# A minibinder against a Pasteurellaceae CDI immunity protein

The target is a CDI immunity protein domain-containing protein from Pasteurellaceae, or possibly one domain of it.

Target sequence: MYTQNSIPLYTAKGEDSRSPLNFFYGGTGGLDEPEFSIKSYFNIVYYEGDFLKAIYSVLVEKDGLCEEGADCYYPDMNSPFPEDHFEGVRFEIGGLCDPRYQIHVSEEICFMYFKKACERFLELHPEKEYAEFIYDILNNWEPSNMK

Starting binder sequence: RRRPRGRRRPPGELSAFAQALVDALRERMGDDDVDAFLARVPERLKDDPDPNSVATLYLYEFLIRVEAAQQ

Predicted starting complex, target first:
């Protein structure tokens, strides 16, 4: 079983980084695209070196990983803030709680995007240690027991 | 808003991703235009509670527009 301290580390690949938008499906279509916040989240966490930590925190811990300006997290129905009372999983960028930069998806859709991002990651990082980590998580994934 | 295991940088310190955005912009449009843009960012954000996150978003949107114009 992995812990936060045993998650493999990586360095973002420079060859596809003529644009930092190219990690997830060749960039984004901009703010008008419904998936903007999801694609942007993966681009950001990948370049920051936190992609594998995000996989663990979101898919295994059912907690989330939030960085400066890139957030993916679950609802907290015990929070005193109404904006934390939502369904599904939230992706958000910009740190402003702005509906233009937020999207909510079911856990199953969230998993689908993580799988696609993992496939892209393995194209860039085909090493066995990453494949073992990723597939151990993907093959054993279940939706959260919402608490 | 802070969620588990996030990190924050001192105001004005660029994240790795933000620096990559700046580098991509410089390659595409040259240093003078990027410097002019960056000079305006602190003024726009001086009262913002999370200025680094918003600065990154501005750079991101800017690069999207530049790439679209060059296709």
């Amino acid at each position: 079983m992995y812990t936060q301290n045993s998650i493999p580390l990586y360095t973002a690949k420079g060859e596809d980084s003529r644009s930092p938008l190219n990690f997830f499906y060749g960039g984004t279509g901009g703010l008008d695209e419904p998936e903007f916040s999801i694609k942007s989240y993966f681009n950001i966490v990948y370049y920051e070196g936190d992609f594998l930590k995000a996989i663990y925190s979101v898919l295994v811990e059912k907690d989330g990983l939030c960085e400066e300006g890139a957030d993916c997290y679950y609802p907290d129905m015990n929070s005193p803030f109404p904006e934390d009372h939502f369904e599904g999983v939230r992706f958000e960028i910009g740190g402003l709680c702005d509906p233009r930069y937020q999207i909510h998806v079911s856990e199953e859709i969230c998993f689908m995007y993580f799988k696609k991002a993992c496939e892209r990651f393995l194209e860039l990082h085909p090493e066995k240690e990453y494949a073992e980590f990723i597939y151990d998580i993907l093959n054993n994934w279940e939706p959260s027991n919402m608490k | 808003r802070r969620r588990p295991r996030g990190r924050r940088r001192p105001p004005g310190e660029l994240s790795a991703f933000a620096q990559a955005l700046v580098d991509a912009l410089r390659e595409r449009m040259g240093d003078d235009d990027v410097d002019a843009f960056l000079a305006r960012v602190p003024e726009r954000l001086k009262d913002d509670p999370d200025p680094n996150s918003v600065a990154t978003l501005y750079l991101y949107e800017f690069l999207i527009r530049v790439e679209a114009a060059q296709q």

All structures and binding effects described here come from computational models, and none is an experimental measurement.

## The arginine-rich tail

The first round changes arginine 7 to proline in the binder's N-terminal tail. Arg7 forms salt bridges with the target's Glu48 and Asp50 and a hydrogen bond to the Glu48 backbone. The mutation ranks better and is kept. Pro7 only grazes target Cys66 and Glu68, but binder Arg5 settles against target Cys66 and Tyr73, replacing contacts made by binder Arg3 and Gly6. Proline restricts the backbone and may steer the tail onto this new path.

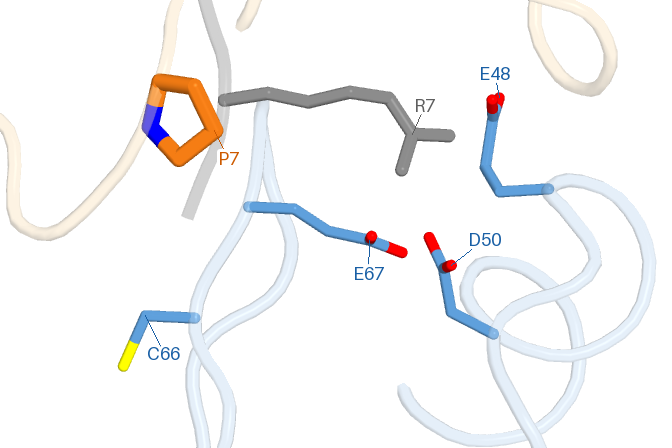
Arginine 7 to proline near target Glu48, Asp50 and Cys66, with the old side chain gray, the new one orange and target residues blue. Each close-up shows one of several predicted models, with close polar atoms joined by dashes; a bond that most other predictions lack is treated as absent in the text.

Round 2 changes arginine 2 to glutamate, at a binder position resting against target Leu96 and Cys97. Computed binding is about the same, and the mutation is not adopted. Glu2 makes no lasting contact, while binder Arg1 moves onto Cys97, which may compensate.

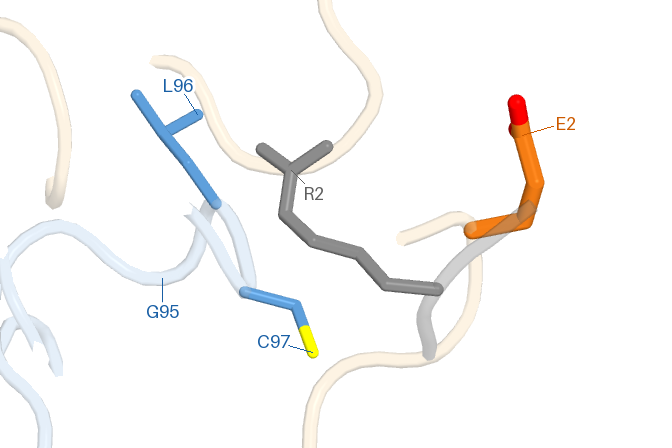
Arginine 2 to glutamate, with target Gly95, Leu96 and Cys97.

Round 3 takes binder arginine 5 to asparagine. Arg5 lies against target Cys66 and Tyr73, hydrogen bonds to that tyrosine and pairs with Asp84, although the target's Arg90 is close. The change is computed to be unfavorable, so arginine stays. Asn5 touches target Leu65 and hydrogen bonds to the Cys66 backbone. These contacts apparently cannot replace a long cation that reaches Asp84.

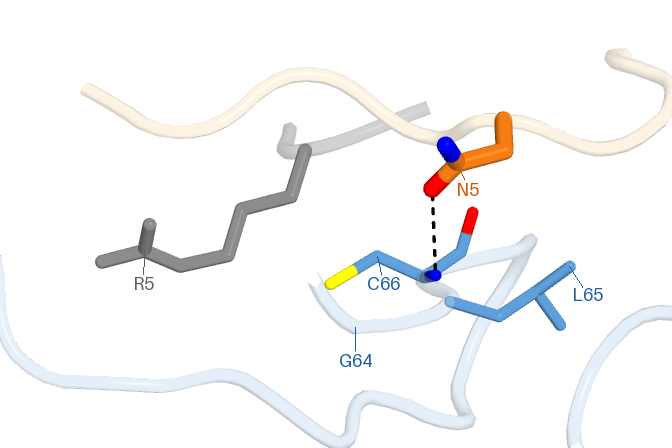
Arginine 5 to asparagine near target Leu65 and Cys66, with the old binder superimposed on the new pose.

## The third helix and the binder's loops

Round 4 combines two binder mutations, proline 7 to arginine and tyrosine 60 to phenylalanine. Pro7 skims target Cys66 and Glu68. Tyr60, in the third helix, contacts target Leu21 and hydrogen bonds to Ser40 and Asn43. Computed binding goes down sharply, and both are discarded. Phe60 touches target Leu21, Ser40 and Ile44 without hydrogen bonding, Arg7 only brushes Glu68, and binder Arg5 leaves Cys66 and Tyr73. The missing hydroxyl, the loss of proline or both could be responsible.

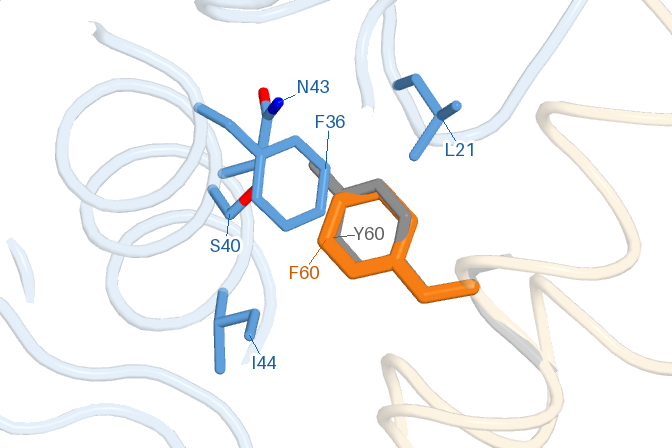
Tyrosine 60 to phenylalanine among target Leu21, Ser40, Asn43 and Ile44.

Round 5 changes arginine 8 to glutamine, where the tail leans on target Glu68. It ranks worse than the best design so far and is dropped. Gln8 retains only a marginal contact, although binder Arg2 gains salt bridges to target Asp71 and Glu92. A positive side chain probably suits the acidic Glu68 better than a neutral amide does.

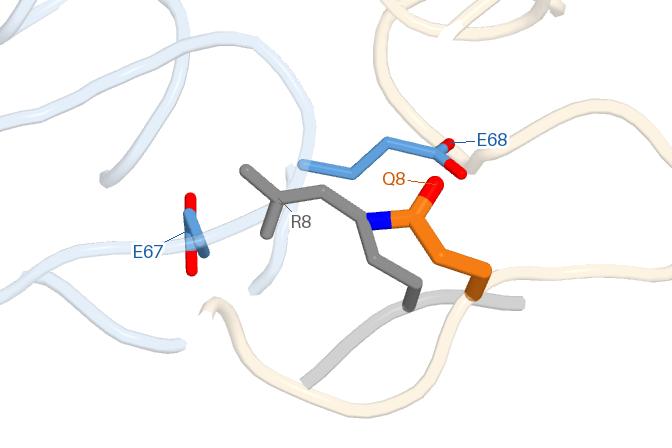
Arginine 8 to glutamine beside target Glu67 and Glu68.

Round 6 changes binder aspartate 50 to serine, in the loop before the third helix. The aspartate makes only glancing contact with target Gly95. The mutation is expected to reduce affinity and is set aside. Ser50 is just as peripheral, while binder Arg9 no longer rests against target Glu68. The local contacts do not explain the result.

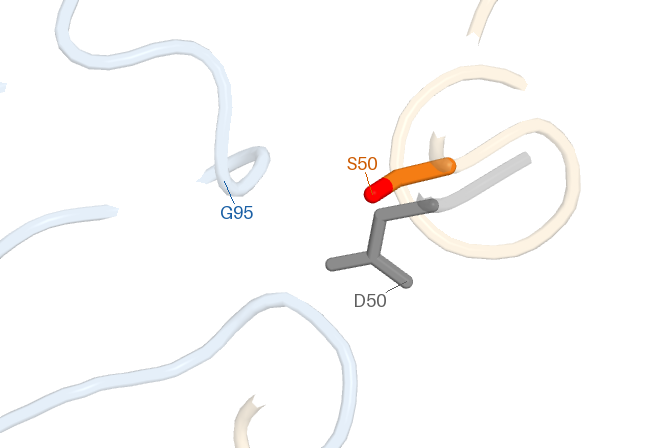
Aspartate 50 to serine near target Gly95.

Round 7 takes binder tyrosine 60 to glutamine, replacing the ring that touches target Leu21 and hydrogen bonds to Ser40 and Asn43. Computed binding goes up, and this becomes the best design so far. Gln60 keeps the Leu21 contact and the Ser40 bond. The binder's own Leu21 now meets target Leu21, and its Arg2 engages target Tyr73 and Glu92, though binder Leu57 and Ile64 lose touch with target Gly94 and Phe36, respectively. A slimmer polar side chain may satisfy Ser40 while letting the helices seat more comfortably.

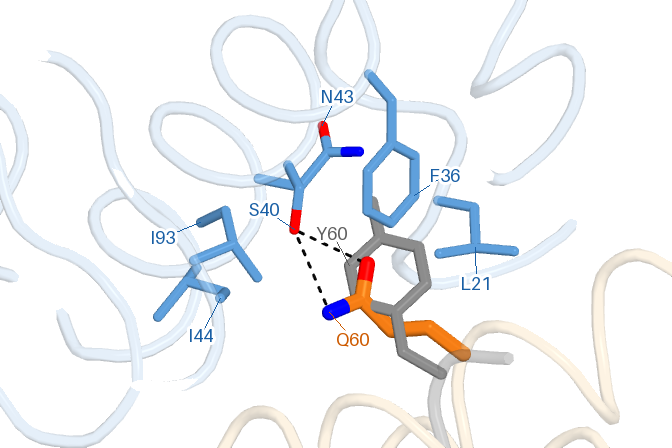
Tyrosine 60 to glutamine, with target Leu21, Phe36, Ser40 and Asn43.

Round 8 pairs arginine 5 to lysine with leucine 57 to asparagine. Binder Arg5 engages target Cys66, Tyr73 and Asp84, while Leu57 in the third helix nestles against target Phe36 and Tyr101. The pair is computed to be unfavorable and is not kept. Lys5 retains its partners and adds Asp71, but lacks the hydrogen bond to Tyr73. Asn57 leaves the aromatic rings for target Gly94. Lost hydrophobic contact is a plausible cause, though this round alone cannot separate the mutations.

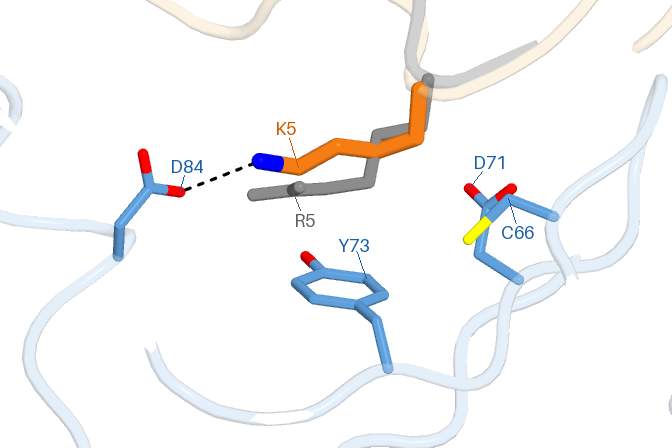
Arginine 5 to lysine, with target Cys66, Asp71, Tyr73 and Asp84.

## The tip of the tail

Round 9 changes binder arginine 1 to lysine. Arg1 has no consistent partner in the best design so far. The ranking is essentially unchanged, so arginine remains. Lys1 grazes target Phe81, and binder Arg28 gains a hydrogen bond to the backbone of target Ser17. So loosely engaged a terminus probably distinguishes little between these cations.

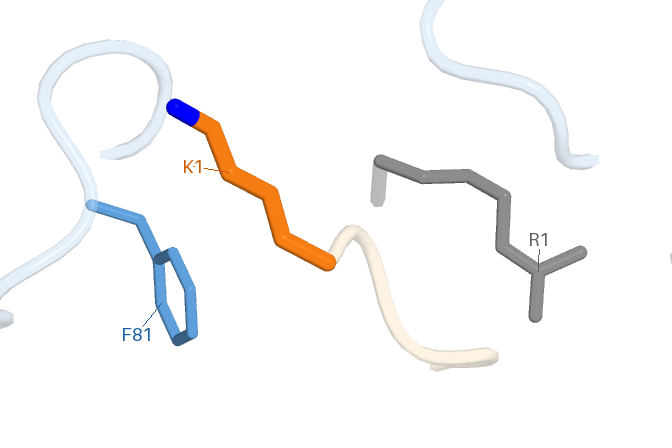
Arginine 1 to lysine near target Phe81.

Round 10 takes binder arginine 2 to histidine. Arg2 now forms salt bridges with target Asp71 and Glu92, hydrogen bonds to Tyr73 and touches Cys97. The change is computed to be neutral and is not adopted. His2 keeps only the Cys97 contact, while binder Arg3 pairs with target Asp84. As in round 2, a neighboring arginine may make up the loss.

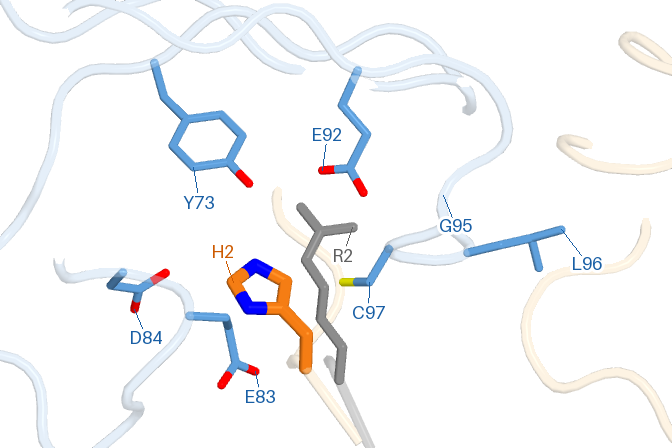
Arginine 2 to histidine among target Tyr73, Asp84, Glu92 and Cys97.

Round 11 changes binder arginine 5 to lysine on its own, at the position facing target Cys66, Tyr73 and Asp84. Expected affinity holds about level, and Arg5 stays. Lysine loses the Tyr73 hydrogen bond but preserves the close contacts and the salt bridge. Binder Arg2 sheds contacts as Arg1 and Arg3 find target Glu83 and Asp84. Length and positive charge therefore seem sufficient at position 5, which points to the replacement of Leu57 as the likely problem in round 8.

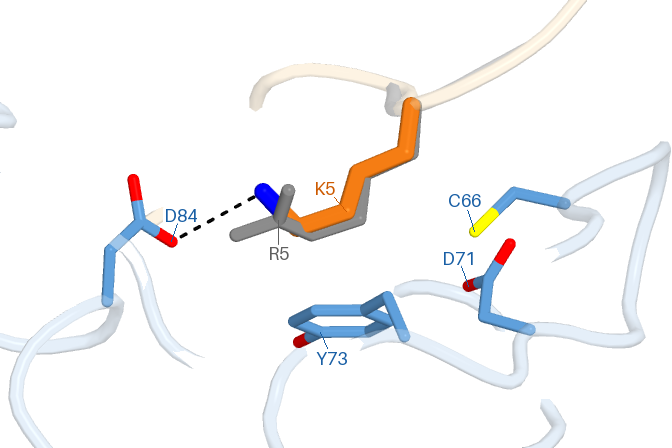
Arginine 5 to lysine beside target Cys66, Tyr73 and Asp84.

## The helical face and its flanking loops

Round 12 changes phenylalanine 17 to methionine in the binder's first helix. Phe17 sits among target Pro20, Asn43, Ile44 and Tyr47, with its backbone hydrogen bonded to Glu48. The mutation ranks far worse and is discarded. Met17 keeps the same partners, so their identity does not explain the drop. A flexible chain may fill this site less well than a flat ring. Binder Arg5 also loses its close fit with target Tyr73 and its salt bridge to Asp84.

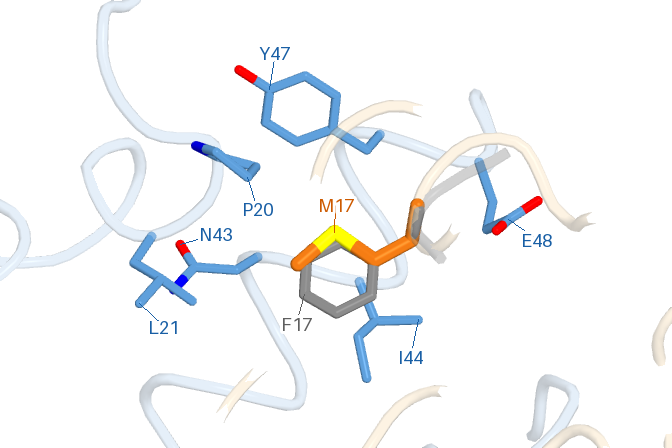
Phenylalanine 17 to methionine among target Pro20, Asn43, Ile44 and Tyr47.

Round 13 combines phenylalanine 17 to tyrosine with asparagine 52 to aspartate. Binder Phe17 occupies the site just described, and Asn52, in the third helix, hydrogen bonds to target Glu68. Together they are expected to reduce affinity greatly, and neither is retained. Tyr17 keeps the ring's contacts and adds a hydrogen bond to the backbone of target Pro20, while Asp52 puts a negative charge beside Glu68. Some tail contacts also disappear. Charge repulsion is a plausible cause, as is crowding by the added hydroxyl, but neither mutation is tested alone.

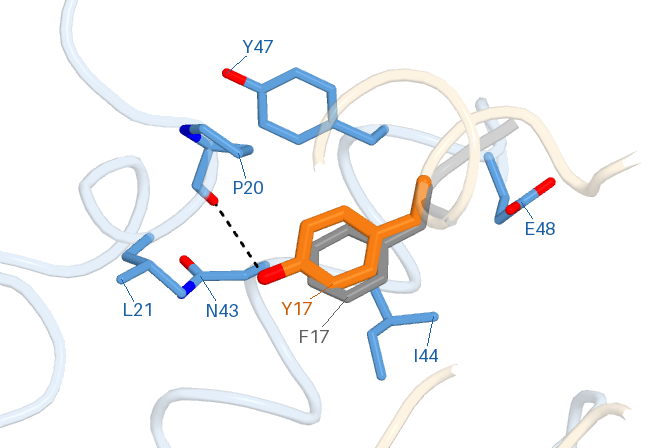
Phenylalanine 17 to tyrosine, with target Pro20, Ile44, Tyr47 and Glu48.

Round 14 takes binder aspartate 48 to histidine, at a loop position that just reaches target Leu96. Computed binding scarcely moves, and aspartate stays. His48 lies more fully against Leu96, and binder Gln60 picks up target Phe36. Extra contact at this edge appears to be worth little.

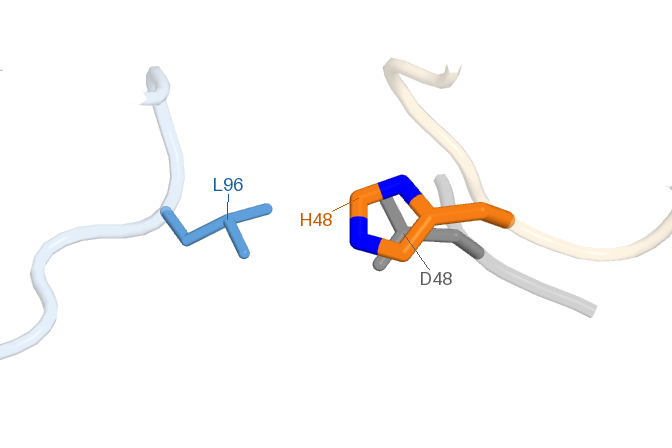
Aspartate 48 to histidine next to target Leu96.

Round 15 changes binder glutamine 60 to arginine. Gln60 touches target Leu21 and hydrogen bonds to Ser40. The mutation is computed to be unfavorable and is dropped. Arg60 keeps those interactions and reaches target Phe36, but the Leu21 residues of the two chains separate, and binder Asp50 approaches the like-charged target Glu68. Since tyrosine also ranks below glutamine, the site seems to prefer a hydrogen bonding group of modest size.

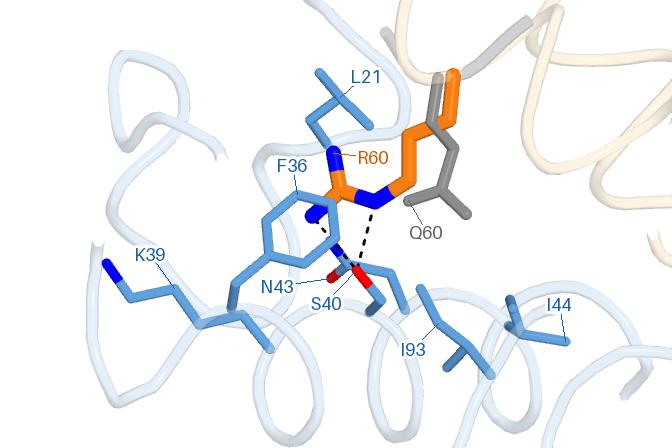
Glutamine 60 to arginine among target Leu21, Phe36, Lys39 and Ser40.

Round 16 changes serine 15 to histidine, just before the binder's first helix, where Ser15 hydrogen bonds to target Glu48. Computed binding goes down steeply, so serine remains. His15 lies against target Glu48 and Glu68 but hydrogen bonds to Glu68 instead. Binder Asp50 again nears Glu68, and binder Arg2 and Arg5 lose contacts. The larger ring may disturb a junction where a small hydroxyl group fits neatly.

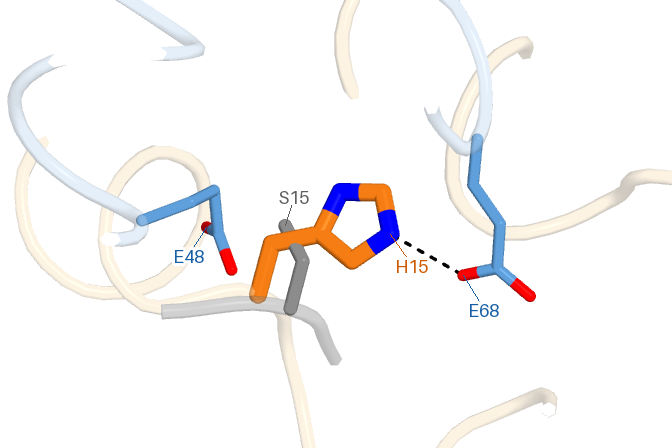
Serine 15 to histidine, with target Glu48 and Glu68.

Round 17 takes binder arginine 8 to tyrosine, at the tail position alongside target Glu68. The design ranks far worse and is set aside. Tyr8 finds no stable partner, and binder Arg2 lets go of target Tyr73, Glu92 and Cys97. Both neutral replacements tried at position 8 weaken the Glu68 contact, suggesting that positive charge helps hold this stretch in place.

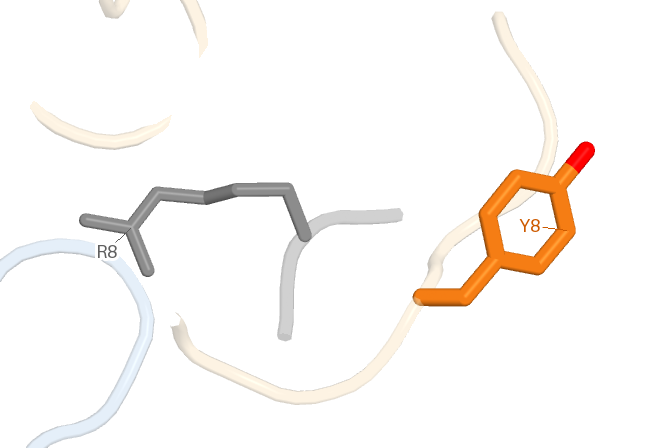
Arginine 8 to tyrosine, with the old binder superimposed on the new pose and no target residue near enough to draw.

Round 18 combines alanine 20 to lysine with proline 42 to alanine. Binder Ala20 touches target Pro20 and Tyr47, whereas Pro42, in the binder's second helix, has no persistent target contact. The pair is expected to enhance affinity, and both enter the best design so far. Lys20 keeps the same partners, and Ala42 remains unengaged. Binder Arg2 shifts from target Tyr73 and Glu92 to Gly95 and Leu96, and binder Arg3 gains a salt bridge to target Glu83. Lysine's long hydrocarbon stem may cover Tyr47 better, and alanine may steady the second helix, but their contributions cannot be separated.

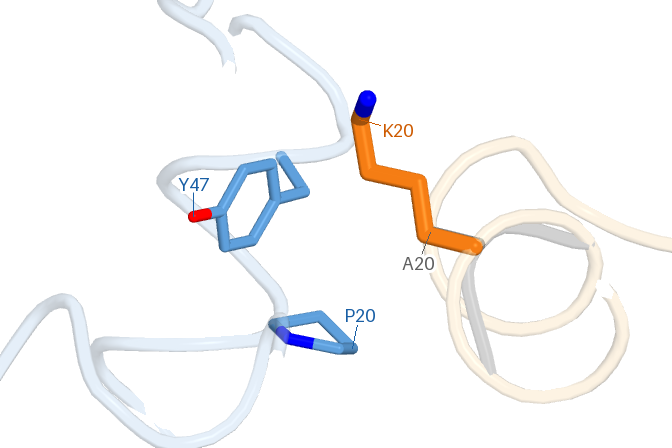
Alanine 20 to lysine beside target Pro20 and Tyr47.

## The acidic patch beside target Phe81

Round 19 changes binder arginine 3 to lysine. Arg3 rests on target Phe81 and forms salt bridges with Glu83 and Asp84. Computed binding goes down, and arginine is retained. Lys3 has no lasting contact, binder Arg2 slips from target Gly95 and Leu96, and binder Arg5 loses its hydrogen bond to target Tyr73. Charge alone seems insufficient here. Arginine's flat guanidinium group can lie against a ring while engaging neighboring carboxylates, which lysine does less readily.

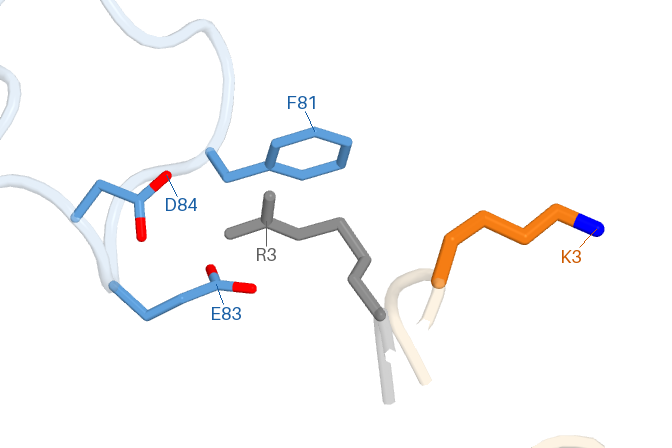
Arginine 3 to lysine, with target Phe81, Glu83 and Asp84.

## The interface as a whole

The best design overall comes from round 18. It carries arginine 7 to proline, alanine 20 to lysine, proline 42 to alanine and tyrosine 60 to glutamine. It ranks far better than the starting design, and its interface is predicted with confidence.

Final binder sequence: RRRPRGPRRPPGELSAFAQKLVDALRERMGDDDVDAFLARVAERLKDDPDPNSVATLYLQEFLIRVEAAQQ

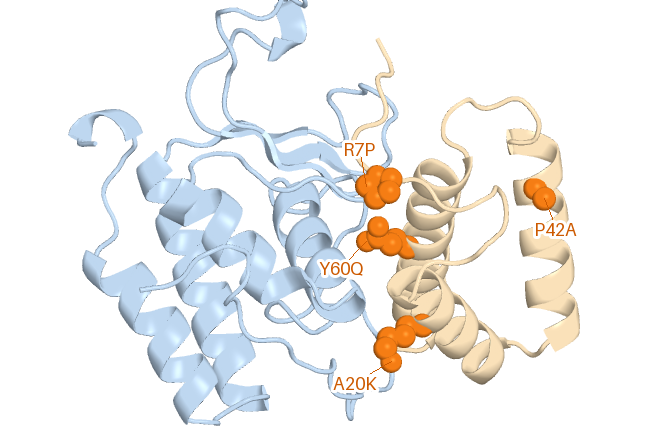
The final complex, with the target pale blue, the binder pale orange and side chains that differ from the start as orange spheres.

The predictions favor a binder that covers the target's nonpolar surface with two helices. Phenylalanine is preferred at binder position 17, against target Pro20, Ile44 and Tyr47, and leucine appears to suit position 57, against Phe36 and Tyr101. Binder Leu21, Leu63 and Ile64 gather around target Leu21, though they are never varied. At position 60, glutamine serves target Ser40 better than the bulkier tyrosine or arginine, and a small serine at 15 suits target Glu48. Binder Lys20 and Ala42 are supported only as a pair.

Along the target's acidic surface, the predictions favor a positive tail with proline at 7, arginine at 3 and 8, and either arginine or lysine at 5. Binder positions 1, 2 and 48 tolerate the replacements tried. The models disfavor neutral residues at 5 or 8, lysine at 3, histidine at 15, methionine at 17 and serine at 50. With less certainty, because the evidence comes from paired mutations, they also argue against a polar residue at 57, a purely nonpolar ring at 60 and a negative charge at 52 facing target Glu68.